The target is DNA polymerase I from Eubacteriales, possibly just one domain of it.

Target sequence: MKTLSIDIETYSDVPLQKTGVYRYVESPDFEILLFAYSVDNQPVQVIDLACGEQIPKEILLALEDECVIKWAFNATFERICLSRFLGYPTGEYLKPESWRCSMIWSATMGLPLSLEGVTNQKAL

Starting nanobody binder, numbered sequentially along the chain: EVQLVESGGGLVQAGGSLRLSCAASGSISDIDVMGWYRQAPGKQRVVVASIMGEDITRYSNSVKGRFTISRDNAKNTVYLQMNSLKPEDTAVYYCWLGGGRGPNYWGQGTQVTVSS

Predicted starting complex, target first:
């Protein structure tokens, strides 16, 4: 695995635009609802976490593997959210060096959810 | 569905120790993350320690070297050994289950009070 493209939908009762991502993820109500990914530009896989589906172990390990380049629309948002999801302590996060921003990734994913839902939850 | 039951909180003098336990009902896998949040009065709930699988542990800098998280897979239980306790460790401690599974699960919380 050389690259992993990622897109997420989240929920929190804390307003993202008012508080920033760091406070957004610390809410007890913070959840990742959907996790979409593509390995090495292969077809997109969508994991519906809200319905109890599970992210494959090899994908979870890849999030922490600095040799794997992670692509996301707003990589800081995905990185901070996934750090909380993986159990990183408050104030500690996945290392940013292997994370890249791609404006094209969200359009390429073709998520079955509305574009408004994706855009509203990925700000920052 | 998973239920989490915490125990082991209480009142202790500074420099003392406590061991928190969190028993999970239901199946826990190698990709699940279990851990402990704490919330001091008037502050946000923060993550202090977590374990993924059997041995991938993480600690906040404020507790590193003093707290140890461990997991007993046979009992579906996670433990937090808290040593060299300080008044700053006074909080409600919440057990948490998340990571590679769907919704997050929370315990009811257990009070830890460290007197000077």
């Amino acid at each position: 695995m050389k690259t992993l493209s990622i897109d997420i939908e989240t929920y929190s009762d804390v307003p993202l635009q008012k508080t920033g991502v760091y406070r957004y993820v610390e809410s007890p109500d913070f959840e990742i609802l959907l996790f979409a990914y593509s390995v090495d530009n292969q077809p997109v896989q969508v994991i519906d976490l809200a319905c109890g589906e599970q992210i494959p172990k090899e994908i979870l390990l890849a999030l922490e593997d600095e040799c794997v380049i992670k692509w996301a629309f707003n990589a800081t948002f995905e990185r901070i959210c996934l750090s909380r999801f993986l159990g990183y302590p408050t104030g500690e996060y996945l290392k940013p060096e292997s994370w890249r921003c791609s404006m094209i990734w969200s359009a390429t994913m073709g998520l079955p959810l509305s574009l408004e839902g994706v855009t509203n939850q990925k700000a920052l | 569905e998973v239920q989490l039951v915490e125990s082991g909180g209480g009142l202790v003098q500074a420099g003392g120790s406590l061991r928190l336990s969190c028993a999970a009902s239901g199946s826990i896998s190698d990709i699940d993350v279990m851990g402990w949040y704490r919330q001091a009065p008037g502050k946000q709930r923060v993550v202090v320690a977590s374990i993924m699988g059997e041995d991938i542990t993480r600690y906040s800098n404020s507790v590193k070297g003093r707290f140890t998280i461990s997991r007993d897979n046979a009992k579906n239980t996670v433990y937090l050994q808290m040593n060299s306790l300080k008044p700053e460790d006074t909080a409600v401690y919440y057990c948490w289950l998340g990571g590679g599974r769907g919704p997050n699960y929370w315990g009811q919380g257990t009070q830890v009070t460290v007197s000077s």

Every structure and binding effect here is a model's estimate rather than a measurement.

Q: Binder Asp30 in CDR1 forms a salt bridge with target Lys57, and Asn104 in CDR3 hydrogen-bonds to the backbone of target Phe30. True or false: Asp30→Ser/Asn104→Asp weakens predicted binding.

A: True, by a wide margin, and no reliable pose emerges. Serine cannot form a salt bridge and aspartate's side chain cannot donate a hydrogen bond, so either substitution could be responsible.

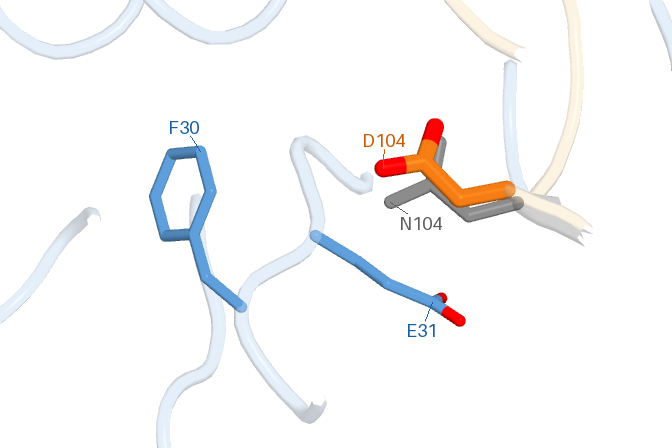
Asn104→Asp near target Phe30 and Glu31, overlaid on the baseline pose, with the old side chain gray, the new orange and the target blue. These views use one predicted model apiece and draw its polar contacts as dashes; the description keeps to bonds found in a majority of the models.

Q: Binder Arg58 in CDR2 pairs with target Glu64, hydrogen-bonds to the Leu86 backbone and rests against Tyr88 and Pro89. In CDR3, Arg101 and Pro103 only graze the target. Is predicted binding diminished in Arg58→Gln/Arg101→Tyr/Pro103→Arg?

A: Yes, severely, and the binder's placement becomes uncertain. Removing the charge opposite target Glu64 is a plausible cause, though the CDR3 substitutions may contribute.

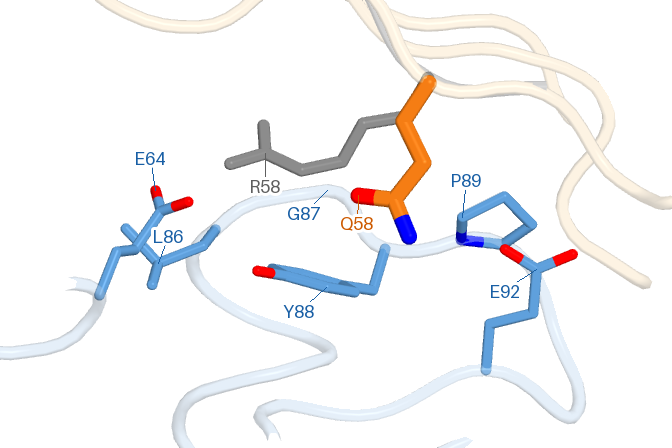
Arg58→Gln overlaid on the baseline pose near target Glu64, Leu86, Tyr88 and Pro89.

Q: Binder Ile31 lies against target Gln54, Lys57 and Leu60, Trp96 rests on target Gly87, and Pro103 brushes target Glu31 and Leu49. If Ile31→Leu/Trp96→Tyr/Pro103→Thr were the only difference from the baseline, would predicted binding remain the same?

A: Yes, roughly, and the baseline is retained. Leu31 keeps isoleucine's partners, as suits a similar hydrophobic residue. Tyr96 and Thr103 hardly reach the target and binder Asp30 loses its salt bridge, suggesting that these contacts have some leeway.

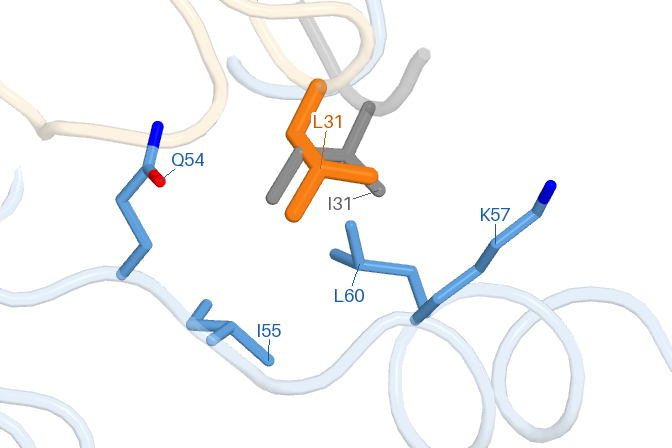
Ile31→Leu beside target Gln54, Lys57 and Leu60.

Q: Binder Ser50 hydrogen-bonds to the backbone of target Gly87, Arg58 pairs with target Glu64, and Gly100 in CDR3 makes a backbone hydrogen bond with target Ile55. Is Ser50→Gly/Arg58→Lys/Gly100→Lys likely to strengthen binding?

A: No, it is predicted to weaken it greatly, leaving no dependable pose. Lys58 preserves the charge, so the likelier culprits are the missing serine hydroxyl and the long side chain at 100.

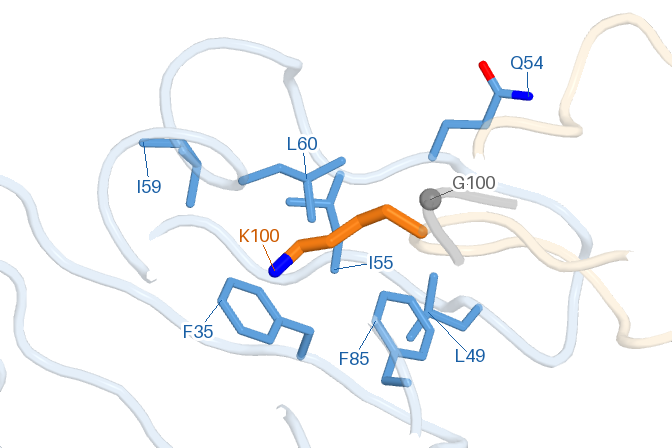
Gly100→Lys overlaid on the baseline pose near target Leu49, Ile55, Leu60 and Phe85.

Q: Binder Gly100 bonds to the backbone of target Ile55, while Pro103 sits at the fringe of the interface. True or false: Gly100→Ala/Pro103→Ala lowers predicted affinity.

A: True, sharply, and the complex cannot be modelled with confidence. Since an earlier candidate tolerates losing Pro103, suspicion falls on position 100, where even a methyl group may crowd the target or distort the loop.

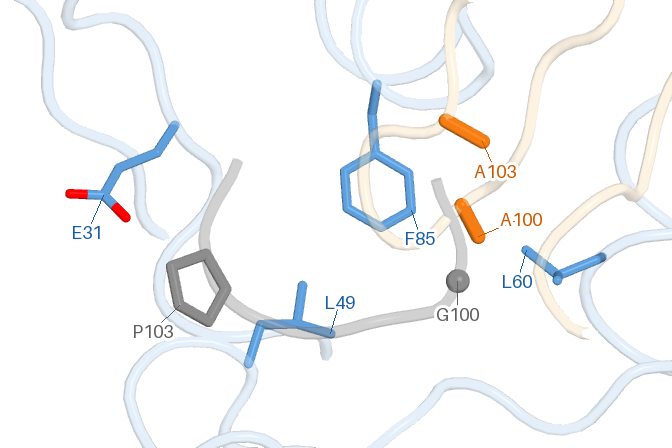
Gly100→Ala/Pro103→Ala with target Glu31, Leu49, Leu60 and Phe85.

Q: Binder Val33 in CDR1 contacts target Leu86, and Gly102 in CDR3 just brushes target Leu49. Is predicted binding diminished in Val33→Ser/Gly102→Ala?

A: Yes, clearly, with no trustworthy pose. Serine is a poor partner for a hydrophobic leucine, and alanine may restrict the CDR3 backbone.

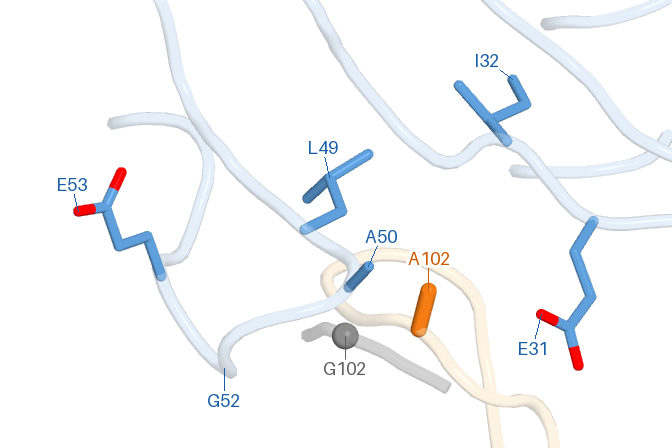
Gly102→Ala near target Glu31, Ile32 and Leu49.

Q: Binder Tyr59 skims target Pro89 and Glu92, as Gly102 does target Leu49. If Tyr59→Phe/Gly102→Ile were the only difference from the baseline, would predicted binding hold steady?

A: No, it would fall steeply, and the pose is unresolved. Phe59 lacks only a hydroxyl, so the likelier problem is branched isoleucine in a spot that may need glycine's small size.

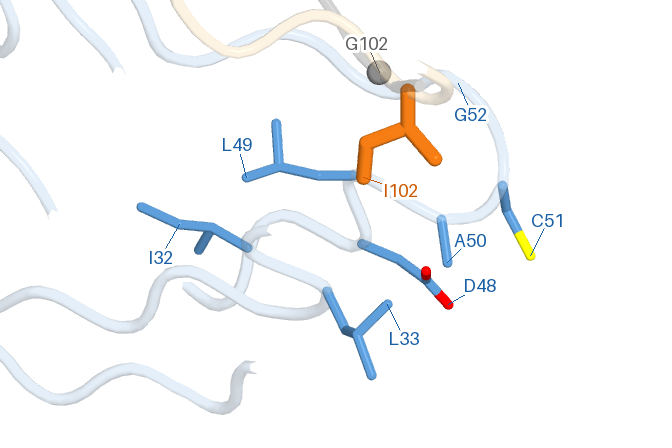
Gly102→Ile overlaid on the baseline pose near target Ile32, Leu33 and Leu49.

Q: Binder Ile31 contacts target Gln54, Lys57 and Leu60, while Arg58 engages target Glu64, Leu86, Tyr88 and Pro89. Is Ile31→Asn/Arg58→Lys likely to strengthen binding?

A: Yes, a clear gain is predicted, and this candidate becomes the baseline. Asn31 adds a hydrogen bond to the backbone of target Ile55 while still touching Lys57 and Leu60. Lys58 keeps the salt bridge and packing but drops the bond to target Leu86. The new polar contact may help, though neither substitution is tested alone.

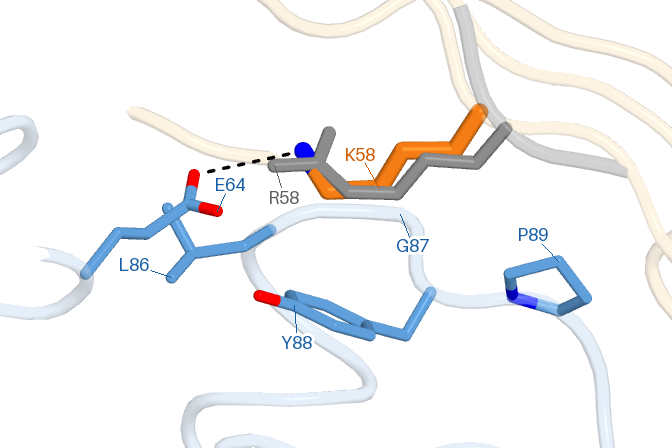
Arg58→Lys with target Glu64, Leu86, Tyr88 and Pro89.

Q: In this baseline, binder Ser29 hydrogen-bonds to target Gln54, Gly100 lies loosely near target Ile55 and Phe85, and Asn104 bonds to the backbone of target Phe30. True or false: Ser29→Gly/Gly100→Leu/Asn104→Ser weakens predicted binding.

A: True, drastically, and no convincing pose is found. The Ser29 hydroxyl is gone, Ser104 may be too short to reach its partner, and leucine probably overfills position 100.

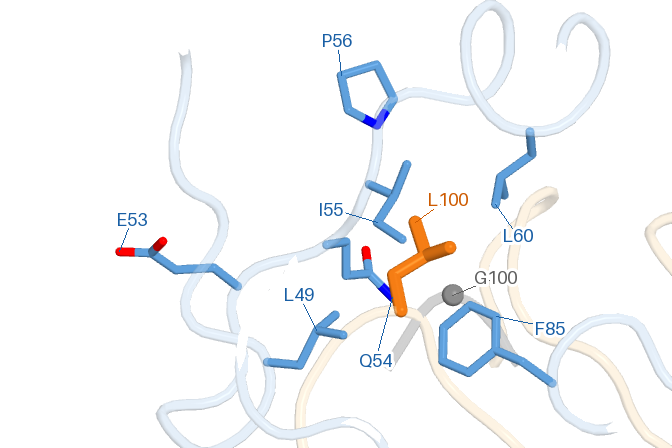
Gly100→Leu overlaid on the baseline pose near target Leu49, Ile55, Leu60 and Phe85.

Q: Binder Gly100 touches the target only lightly, and Asn104 bonds to the backbone of target Phe30. Is predicted binding diminished in Gly100→Asn/Asn104→Gly?

A: Yes, plainly. Asn100 settles against target Phe85, but Gly104 has no lasting contact. The new packing apparently cannot offset the lost hydrogen bond or a disturbed loop shape.

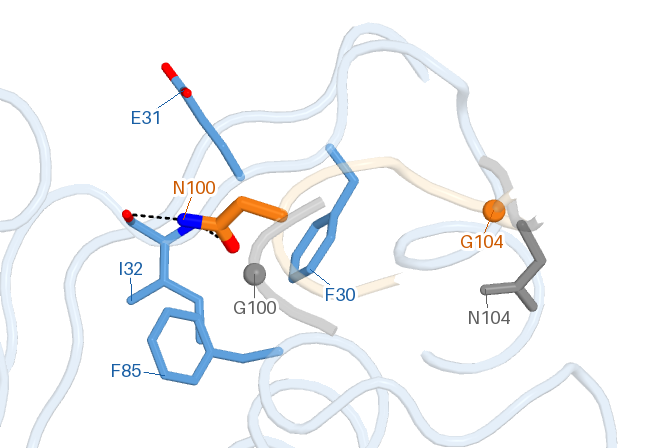
Gly100→Asn/Asn104→Gly near target Phe30 and Phe85, with the baseline binder overlaid on the new pose.

Q: In CDR2, binder Met52 rests on target Leu60 and Ile56 grazes target Leu61. Pro103 skims target Glu31 and Leu49. If Met52→Leu/Ile56→Leu/Pro103→Lys were the only difference from the baseline, would predicted binding remain the same?

A: No, it would rise greatly, making this the new baseline. Leu52 contacts both Leu60 and Leu61 on the target, Leu56 reaches target Glu64, and Lys103 lies against target Glu31. Binder Asn31 gains a hydrogen bond to target Gln54 and Lys58 one to the Leu86 backbone, while Asn104 loses its own. Snugger hydrophobic packing and a positive charge beside glutamate may share the credit.

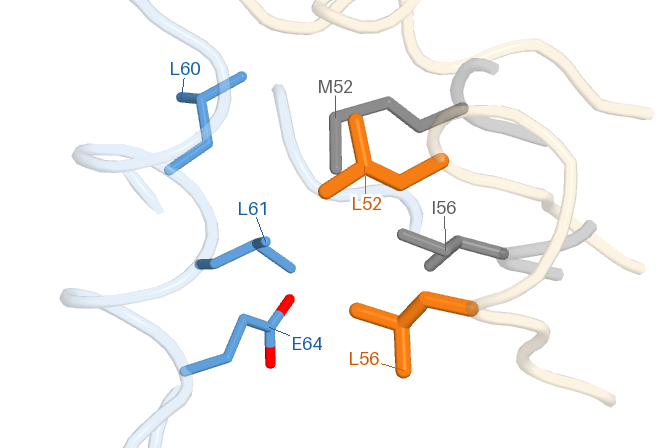
Met52→Leu/Ile56→Leu with target Leu60, Leu61 and Glu64.

Q: Binder Gly99 and Gly100 make backbone hydrogen bonds with target Phe85 and Ile55, respectively. Is Gly99→Met/Gly100→Thr likely to strengthen binding?

A: No, a large loss is predicted. Both new side chains touch target Phe85, and Met99 also reaches target Phe30 and Glu31, but the backbone bonds vanish. The added bulk probably keeps the two main chains apart.

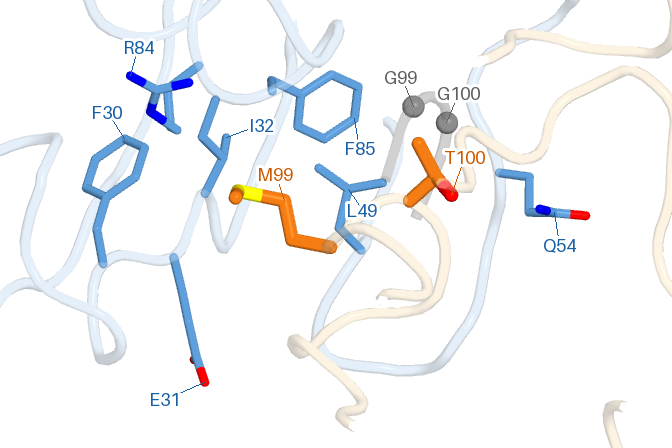
Gly99→Met/Gly100→Thr with target Phe30, Glu31 and Phe85.

Q: Binder Asp30 now simply rests against target Lys57, while Lys58 pairs with target Glu64 and contacts Leu86 and Tyr88. True or false: Asp30→Arg/Lys58→Met reduces predicted affinity.

A: True, heavily, and the pose becomes unreliable. Charge offers an explanation at both sites: arginine would repel target Lys57, and methionine cannot form a salt bridge with Glu64.

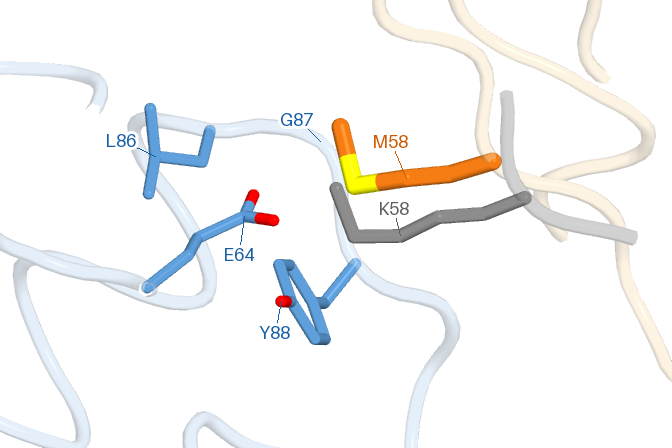
Lys58→Met near target Glu64, Leu86 and Tyr88.

Q: Binder Asp30 touches target Lys57, Asn31 hydrogen-bonds to target Gln54 and Ile55, and Lys103 lies against target Glu31. Is predicted binding diminished in Asp30→Val/Asn31→Met/Lys103→Val?

A: Yes, greatly, with no credible placement. Hydrophobic residues now face polar partners. Because leucine is tolerated at 31 in an earlier candidate, the charges removed at 30 and 103 may matter more.

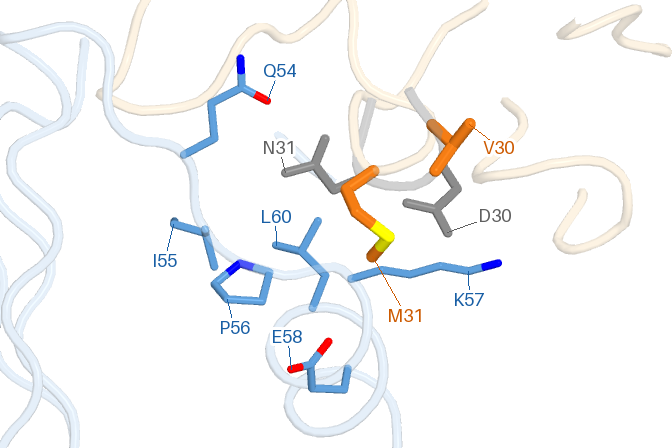
Asp30→Val/Asn31→Met overlaid on the baseline pose near target Gln54, Ile55 and Lys57.

Q: Binder Leu52 nestles against target Leu60 and Leu61, and Gly100 bonds to the backbone of target Ile55. If Leu52→Met/Gly100→Arg were the only difference from the baseline, would predicted binding be unchanged?

A: No, it would drop steeply. Met52 scarcely reaches the leucines, and Arg100 loses the backbone bond and merely grazes target Gln54. Methionine served at 52 in earlier baselines, so arginine displacing CDR3 is the stronger suspect.

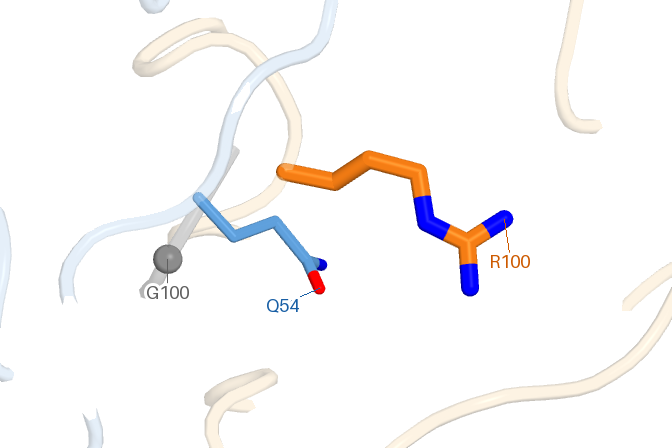
Gly100→Arg near target Gln54, with the baseline binder overlaid on the new pose.

Q: Binder Asp30 rests against target Lys57, and Lys103 against target Glu31. Is Asp30→Ser/Lys103→Arg likely to strengthen binding?

A: No, it is expected to weaken it considerably. Both contacts become faint, and binder Trp96 loses target Phe85, although Tyr37 gains a hydrogen bond to the backbone of target Gly87. Losing the negative charge may hurt, as may arginine's different shape.

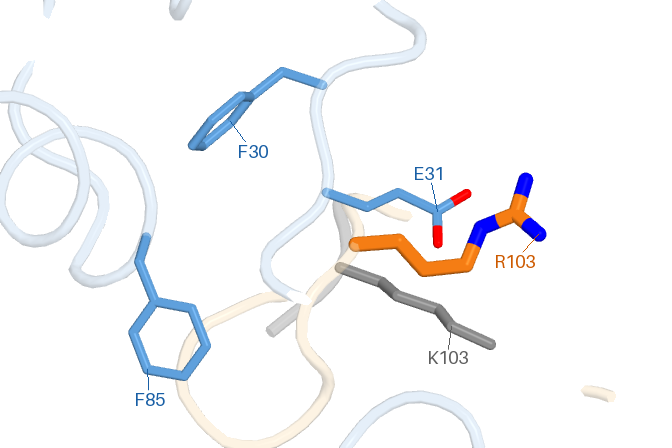
Lys103→Arg near target Phe30, Glu31 and Phe85.

Q: Binder Asn31 hydrogen-bonds to target Gln54 and Ile55 and touches Lys57, while Asn104 rests on target Phe85. True or false: Asn31→Gly/Asn104→Glu weakens predicted binding.

A: False, predicted binding is clearly stronger, and this candidate becomes the baseline. Glu104 keeps the Phe85 contact and adds a salt bridge with target Arg84, which the shorter aspartate tried earlier may be unable to reach. Gly31 gives up its hydrogen bonds, so the bridge plausibly drives the gain, though the substitutions are not separated.

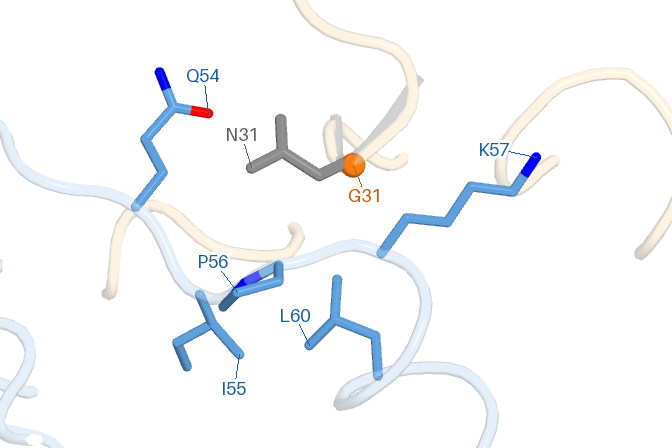
Asn31→Gly near target Gln54, Ile55, Lys57 and Leu60.

That candidate is the best overall, predicted to bind far better than the start. It carries Ile31→Gly/Met52→Leu/Ile56→Leu/Arg58→Lys/Pro103→Lys/Asn104→Glu.

Final sequence: EVQLVESGGGLVQAGGSLRLSCAASGSISDGDVMGWYRQAPGKQRVVVASILGEDLTKYSNSVKGRFTISRDNAKNTVYLQMNSLKPEDTAVYYCWLGGGRGKEYWGQGTQVTVSS

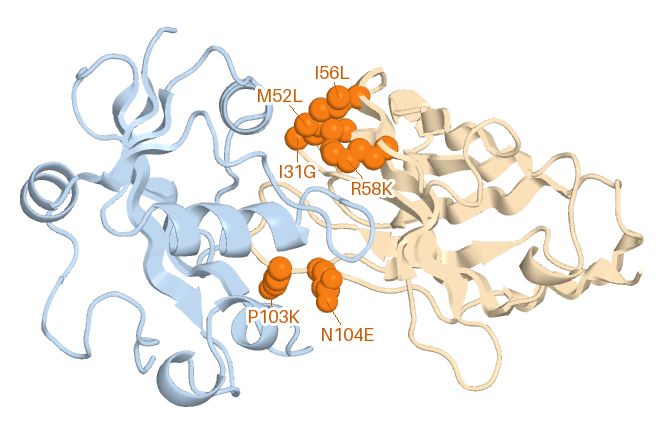
The final complex, with the target pale blue, the binder pale orange and side chains that differ from the start as orange spheres.

The predictions favor a binder that keeps glycine at 99, 100 and 102, whose backbones hydrogen-bond to target Phe85, Ile55 and Ile32. They also favor complementary charges: binder Lys58 at target Glu64, Glu104 at Arg84, Lys103 beside Glu31 and Asp30 beside Lys57. Hydrophobic binder residues suit the target's nonpolar spots, with Leu52 on Leu60 and Leu61, Val33 on Leu86, and Val47 on Tyr88 and Pro89. Binder Ser29 and Ser50 supply hydrogen bonds to target Gln54 and Gly87, while position 31 accepts several kinds of residue.

Because substitutions always come in groups, these preferences are inferences. The predictions argue against removing the charge at binder position 30 or 58 and, most consistently, against adding side chains to those CDR3 glycines, especially Gly100.